The target was ferredoxin-1, a cyanobacterial electron carrier, with the sequence: MTVYQVRLINEAQGLDCTIPVPDDQYILDIAKDNGIRLPSGCEQGDCSVCVAKLLNGQVDQREQKFLRPAEIALGYTVTCVAYPRSDCTLYTHQEQVLYQSSLYHQPNSD

The starting binder was a helical miniprotein of 84 residues: PSFEERERRFYKSFDFREFRRRLREAVERGDIDEIERLREEFARSARRYGISEEEFDEHIEPHFEYMLLKQLDEYEEELRRRQQ

The two are predicted to dock like this:
């Protein structure tokens, strides 16, 4: 078991903190254990409520059932089923950003 | 309870696995009427948790649209693989 430092940021929410998350624990669960209020919904990887955006580092979210591959490639992360695989930084509260980019934007990633 | 708590209760109770299966089957058959019935079912399920029509349209309905887009994309990709 490796413990990674996971930084959770969102200036509009007044959030900037770093928590130790073991590589066998979900990021959302450990954030809640540390008293950090993050959006949560189904907690089974089925919905968008807990979605954050990975700014750097790596996660494993193989259990998620919501995101499309393109969104995973952009860094969108279903934190209720995401394990850290490195020290990482996540921008929280990204559900609405995800919908704006997915429903209305035709991506040109180049 | 706040909208956020009502939304959480709805999403925790909802059988997304079965719903995605039914949505995929409707997409595969081109069954537009069933897709609309599934949308109405999603809305009806949300209303059981006190989610108003306005709250649904603004916050929840995009989730249904996203699920539908995902099924359409996956089915289109499957058809492309079959043609190769």
């Amino acid at each position: 078991m490796t413990v990674y430092q996971v930084r959770l940021i969102n200036e509009a929410q007044g959030l900037d903190c770093t928590i130790p998350v073991p590589d066998d624990q979900y990021i959302l669960d450990i954030a809640k254990d540390n008293g950090i209020r993050l959006p949560s919904g189904c907690e089974q990887g089925d919905c968008s409520v807990c979605v954050a955006k990975l700014l750097n580092g790596q996660v494993d979210q193989r259990e998620q059932k919501f995101l499309r591959p393109a969104e995973i490639a952009l860094g969108y992360t279903v934190t209720c089923v995401a394990y850290p695989r490195s020290d990482c930084t996540l921008y929280t509260h990204q559900e609405q950003v995800l919908y704006q980019s997915s429903l209305y934007h035709q991506p040109n990633s180049d | 309870p706040s909208f956020e708590e009502r939304e959480r209760r709805f999403y925790k109770s909802f059988d997304f696995r079965e719903f995605r299966r039914r949505l995929r089957e409707a997409v595969e058959r081109g069954d537009i009427d069933e897709i609309e019935r599934l949308r109405e079912e999603f809305a009806r399920s949300a209303r059981r948790y006190g989610i108003s029509e306005e709250e649904f349209d603004e916050h929840i309905e995009p989730h249904f649209e996203y699920m539908l887009l995902k099924q359409l994309d996956e089915y289109e990709e499957e058809l492309r693989r079959r043609q190769q």

The site comprised two target loops, S40 to V49 and Q64 to R68, together with helical E71 and the largely helical stretch from E95 to Y104. It offered acidic groups at E43, D46 and E95, basic groups at K65 and R68, and nonpolar surface at V49, F66, Y99 and L103. Binder helices 1 and 2 mainly faced the first loop, while helix 4 lay across the rest. All structures and outcomes described here were computed, and none was measured.

Trial 1 made the substitutions L69F and K70Q in the starting binder. L69 had grazed target R68, S102 and L103, while K70 had hydrogen-bonded to the target backbone at K65 and F66. The variant ranked far worse and was set aside. It could not be placed reliably on the target, so its contacts offered no explanation.

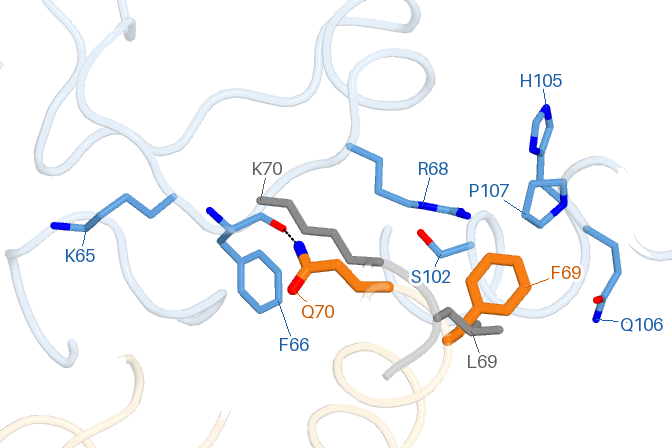
Binder K70Q and L69F, with old side chains gray and new ones orange, are shown with target residues including K65, F66, R68 and S102 in blue. Here and below, any dashes link polar atoms that lie close in one sampled model; the discussion ignores those that don't recur across predictions.

Trial 2 combined E7R and H63Q. Binder E7 had rested on target V49, near the like charge of E95, and binder H63 had lain against target C47 and F66. The result was a large predicted gain, and this became the working design. R7 formed a salt bridge with target E95. Q63 kept the histidine's packing and added hydrogen bonds to the target backbone at D46 and S48 and to the S48 side chain. Turning repulsion into attraction and fitting an amide to the loop could both have helped.

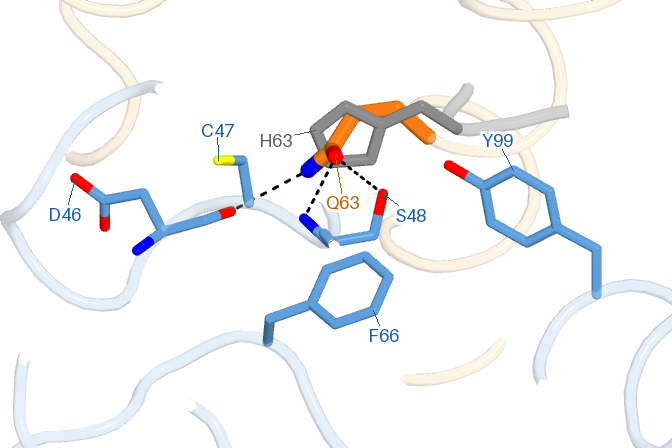
Binder H63Q is shown with target D46, C47, S48, F66 and Y99.

Trial 3 introduced R8S and H59T. Binder R8 had covered target G41, and binder H59 had hydrogen-bonded to target Q96. The pair was inferior by the score. S8 bonded to the G41 backbone, but T59 only brushed target E95. The new bond may not have repaid the loss of packing and of the Q96 contact.

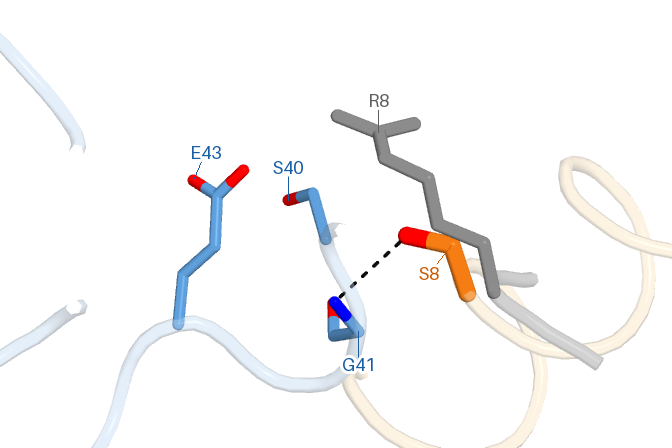
Binder R8S is shown with target S40, G41 and E43.

In trial 4, H59G removed the binder side chain that bonded to target Q96, and D73E lengthened the acid paired with target R68. The ranking was essentially unchanged, and the working design was retained. G59 made no lasting contact and E73 scarcely reached R68, suggesting that neither original interaction was essential.

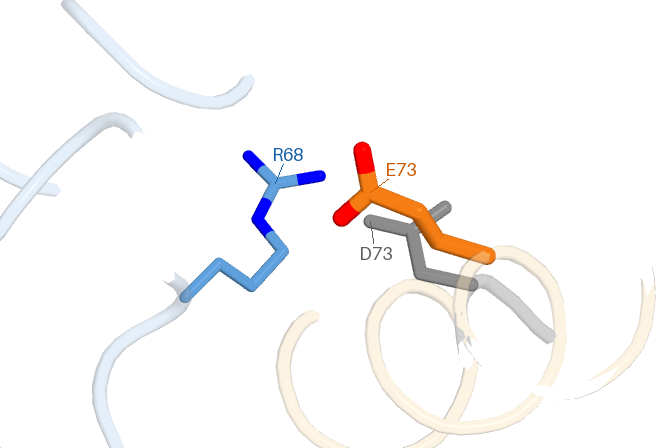
Binder D73E is shown with target R68.

Trial 5 placed tyrosines through R8Y and E58Y. Binder R8 had lain on target G41, whereas E58 had hardly met target Q96. A large predicted loss followed. Y8 spread over target S40, G41 and E43, and Y58 remained marginal. Target C42 now touched binder F16 instead of K12, so the ring at position 8 may have shifted the binder on this loop.

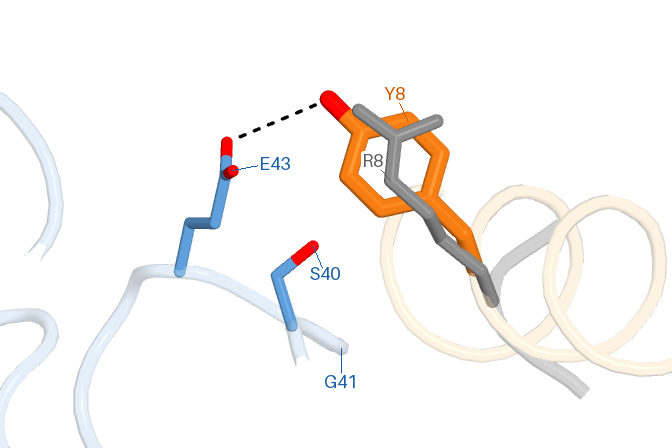
Binder R8Y is shown with target S40, G41 and E43.

Trial 6 paired R20K with E61D. Binder R20 had formed a salt bridge with target D46 and leaned on K65, while binder E61 had no persistent contact. The variant ranked worse. K20 kept the bridge but exchanged the packing on K65 for a backbone hydrogen bond, and D61 stayed clear of the target. Arginine's reach and flat head may have mattered beyond its charge, although aspartate's weaker helix preference could also have contributed.

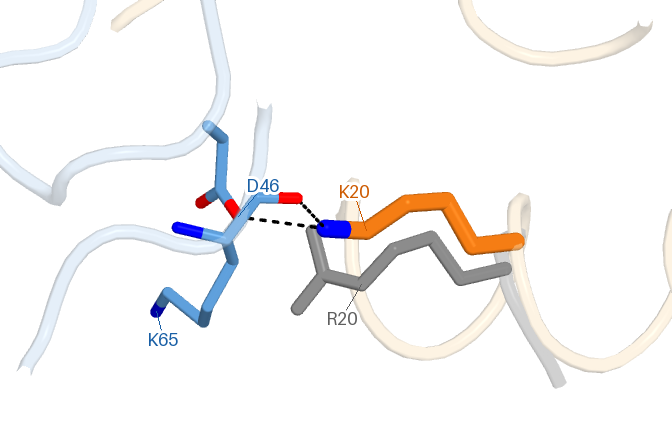
Binder R20K is shown with target D46 and K65.

Trial 7 tested I60V and K70D. Binder I60 had no regular target partner. In the working design, K70 hydrogen-bonded to the target backbone at K65 and L67 and lay along F66 and R68. The variant was far inferior by the score. V60 stayed off the interface, D70 only skimmed the loop, and binder Q63 lost its bond to the target S48 side chain. A short acid cannot donate hydrogen bonds to backbone carbonyls as lysine does, which plausibly contributed.

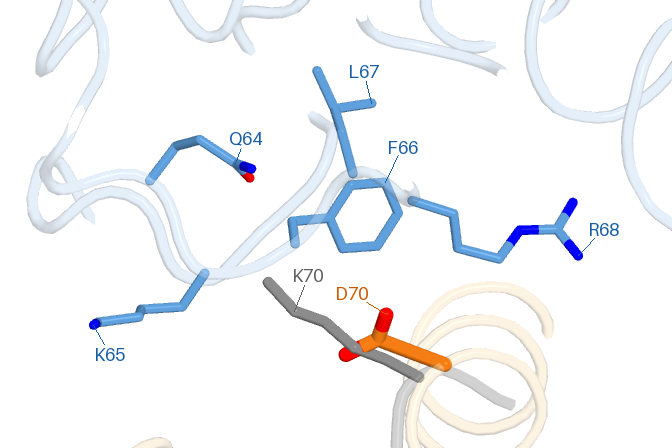
Binder K70D is shown with the target loop from Q64 to R68.

Trial 8 made E25R in binder helix 2 and Y49F in helix 3, where neither original residue had sustained contact with the target. The variant ranked better, and both substitutions joined R7 and Q63 in the working design. The new side chains also stayed off the interface, but the backbone of binder Q63 gained a hydrogen bond to target Y99, and binder K70 settled against target L67. An indirect effect on the fold or overall charge was possible, though the contacts did not establish a cause.

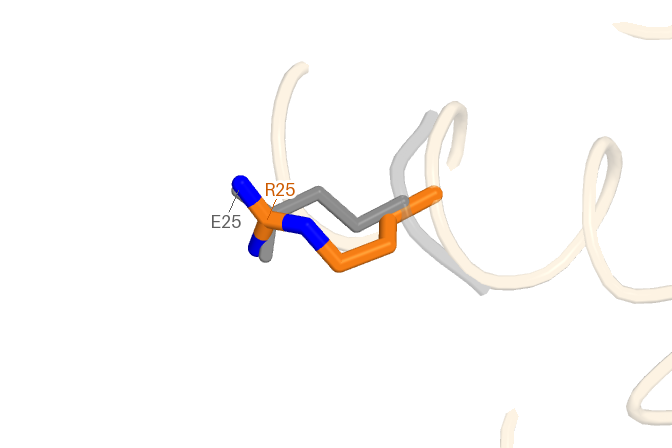
Binder E25R is shown with no target residue near enough to draw.

Trial 9 introduced R20E and L69Q. Binder R20 had engaged target D46 and K65, and binder L69 now rested on target R68. The predicted loss was large, and no dependable arrangement of the complex emerged. An acid facing D46 probably replaced attraction with repulsion, although losing the leucine may have added to the cost.

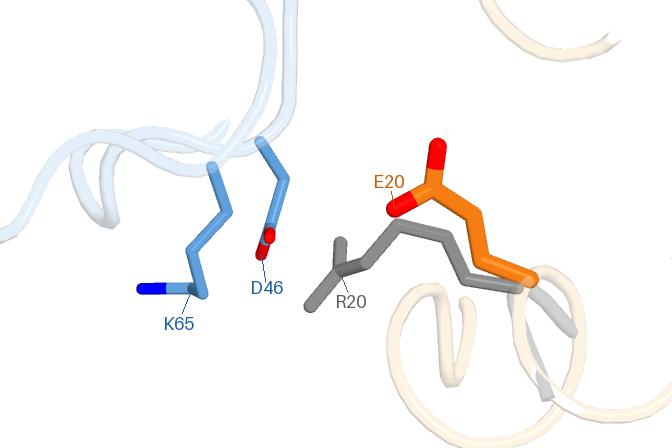
Binder R20E, overlaid on the earlier design's pose, is shown with target D46 and K65.

Trial 10 combined K12D and R20L. Binder K12 had touched target C42 and formed a salt bridge with E43, much as binder R20 had with target D46. The variant ranked far worse, and its position on the target was uncertain. The acidic loop had presumably lost the positive partners that helped to locate the binder.

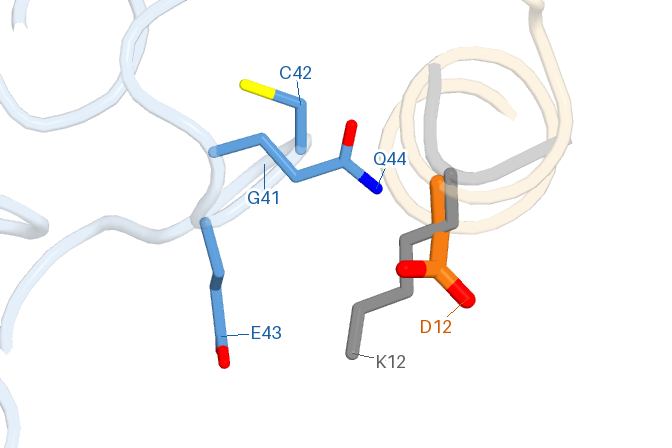
Binder K12D is shown with target G41, C42, E43 and Q44.

Trial 11 joined R8Y to K70R, altering the binder residues that met target G41 and the K65 to R68 segment, respectively. It was far inferior by the score. Y8 covered target S40 and G41, and R70 kept the backbone bonds while adding one to target Q64. However, binder Y66 lost its contacts with target L67 and R68. Either larger side chain might have displaced it, and R8Y had already appeared in a large loss.

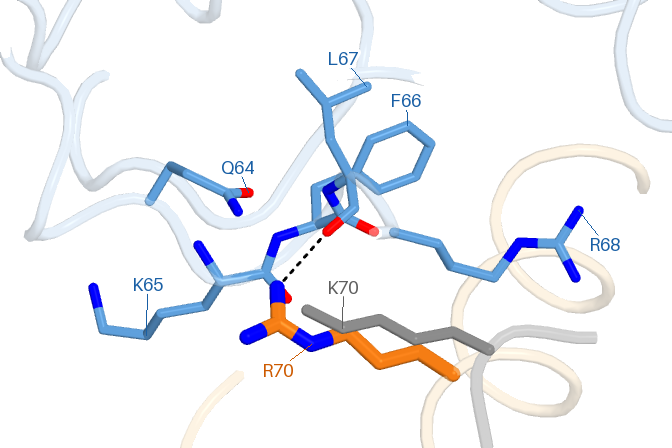
Binder K70R is shown with target Q64, K65, F66, L67 and R68.

In trial 12, R20Q replaced the binder's salt bridge partner for target D46, and P62Y replaced a proline that sat against target Y99. The outcome was a large predicted loss. Y62 reached target Y99, L103 and Y104, hydrogen-bonding to the last. Q20 bonded only to the target K65 backbone, while binder R17 took over the bridge to D46. Binder Y66 and K70 each lost some packing, suggesting that the added contacts came with a poorer overall fit.

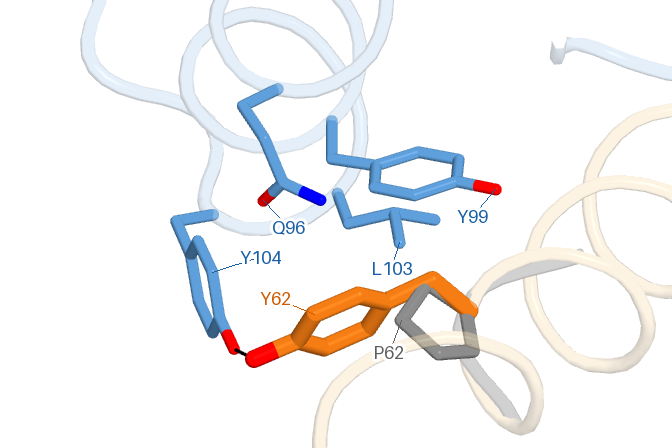
Binder P62Y is shown with target Q96, Y99, L103 and Y104.

Trial 13 made Q63H and D73E. Binder Q63 had hydrogen-bonded to target D46, S48 and Y99, and binder D73 had paired with target R68. The variant ranked worse. E73 preserved the salt bridge, and H63 kept its packing and the D46 backbone bond, but the bonds to S48 and Y99 disappeared. Because D73E had been tolerated in trial 4, the histidine was the likelier cause.

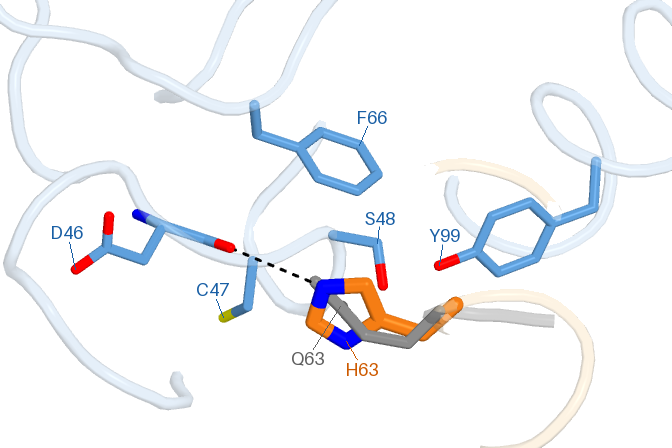
Binder Q63H is shown with target D46, C47, S48, F66 and Y99.

Trial 14 tested P62F and E65H, at binder positions that had touched target Y99 and L103, respectively. It ranked far worse. F62 still met Y99, but H65 held no contact, and binder Y66 lost its packing against target L67 and L103 and its bond to the R68 backbone. Either substitution may have changed how helix 4 was seated.

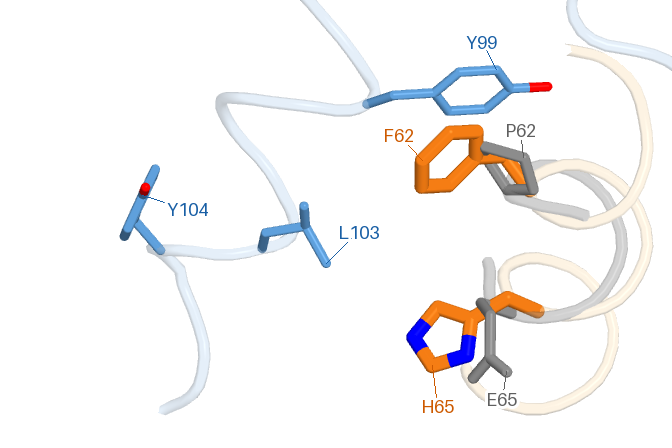
Binder P62F and E65H are shown with target Y99, L103 and Y104.

Trial 15 changed adjacent binder residues through P62Y and Q63M. The proline had abutted target Y99, and the glutamine had bonded to target D46, S48 and Y99. The pair was far inferior by the score. Y62 lay against target Y99 and L103, and M63 against C47 and F66, but the glutamine's hydrogen bonds were gone. Methionine apparently filled the space without satisfying the loop's polar groups, and removing the proline may have carried its own cost.

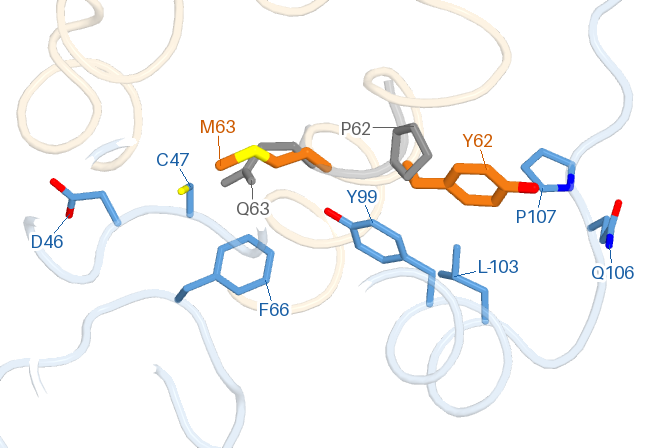
Binder Q63M and P62Y are shown with target residues including D46, C47, F66, Y99 and L103.

Trial 16 paired H59R with Q63H. Binder H59 by now only brushed target E95 and Q96, whereas Q63 held its network around target S48. A predicted loss resulted. R59 gained a salt bridge to E95, but H63 again lacked the bonds to target S48 and Y99. The added charge pair seemingly did not make up for them.

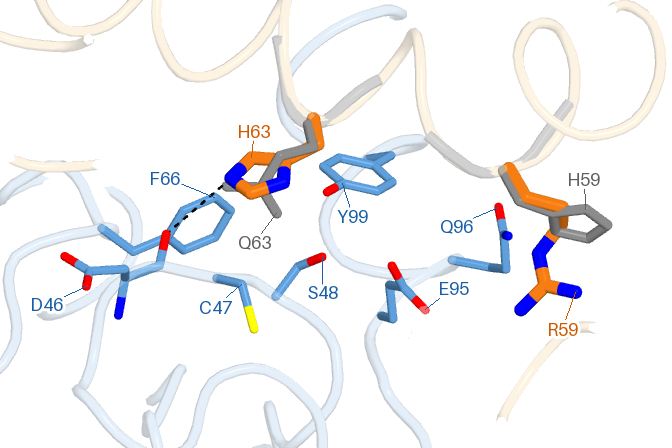
Binder Q63H and H59R are shown with target residues including D46, S48, E95 and Q96.

Trial 17 introduced R7N and P62V. Binder R7 had rested on target V49 and paired with E95, and binder P62 had met target Y99. The variant ranked far worse. N7 lost the salt bridge and scarcely reached V49. V62 still touched Y99, but binder Q63 lost its backbone bond to that residue, and binder Y66 its packing on target L67 and R68. Both the missing charge and an altered helix geometry were plausible causes.

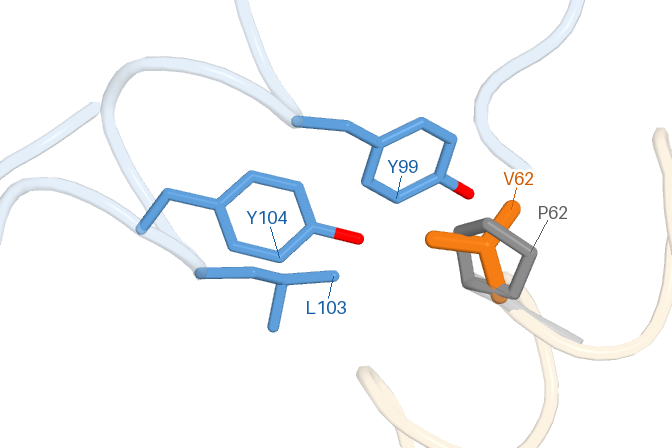
Binder P62V is shown with target Y99, L103 and Y104.

Trial 18 combined F49H, at a binder position without stable target contact, and Q63H, at the glutamine bonded to target D46, S48 and Y99. It was inferior by the score. H49 remained off the interface, and of those hydrogen bonds H63 kept only that to D46. The recurring pattern supported a preference for glutamine, though H49 might also have disturbed the fold.

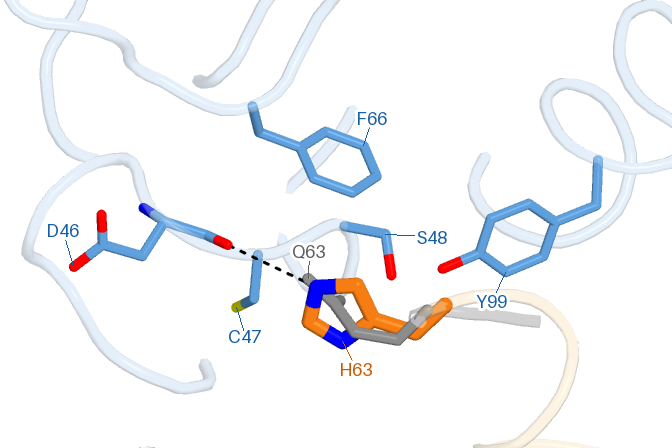
Binder Q63H appears beside target D46, C47, S48, F66 and Y99.

Trial 19 made R8T and Y11L. Binder R8 had covered target G41, and Y11 had lain across target C42, C47 and V49. The predicted loss was large. T8 bonded to the target S40 backbone, and L11 touched target G41, C42 and C47 but not V49. Binder Q63 lost its packing on C47 and its bonds to the target backbone at D46 and S48. The smaller side chains may have let the loop sit differently against both helices.

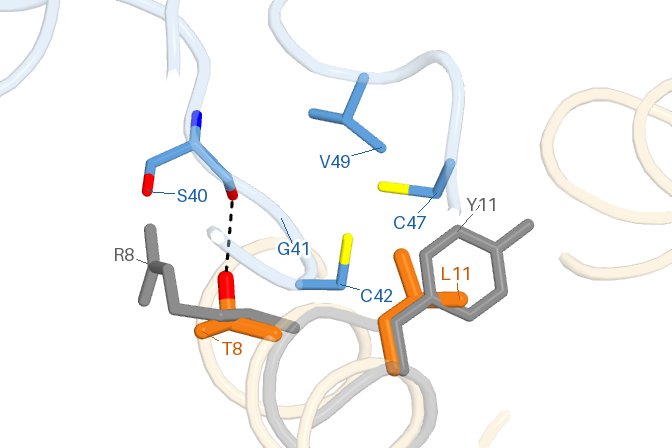
Binder Y11L and R8T are shown with target S40, G41, C42, C47 and V49.

The best design overall was that of trial 8, carrying E7R, E25R, Y49F and H63Q. It ranked far better than the start, and its interface was predicted with confidence. Its sequence was: PSFEERRRRFYKSFDFREFRRRLRRAVERGDIDEIERLREEFARSARRFGISEEEFDEHIEPQFEYMLLKQLDEYEEELRRRQQ

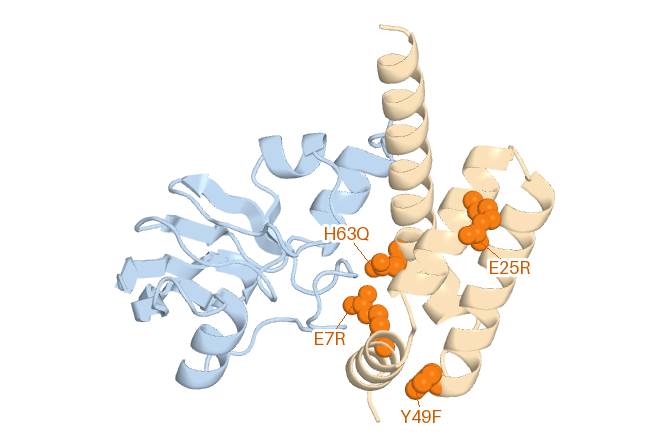
The whole final complex is shown with the target pale blue, the binder pale orange and the side chains that differ from the start as orange spheres.

Because substitutions always came in pairs, the preferences at individual positions remained inferences. The predictions favored positive binder side chains opposite the target's acids: R7 at E95, K12 at E43 and R20 at D46. Along the target's first loop they also favored binder R8 over G41, an aromatic Y11 across C42, C47 and V49, and the amide of Q63 bonded to D46 and S48. Elsewhere on binder helix 4, they favored proline at 62 against target Y99 and lysine at 70 against the second loop's backbone. Binder Y66 was never varied, but it spanned target F66 to R68, E71 and the Y99 helix, and its contacts eroded in several large losses. Binder E65 and L69 supplied flanking packing, while positions 59 and 73 appeared more tolerant.

The predictions disfavored acidic or neutral replacements for the binder's basic interface residues, histidine or methionine at 63, and every replacement tried at 8, 20, 62 and 70. They also argued against adding bulk merely to gain contacts, since larger side chains often touched more of the target while existing interactions were lost.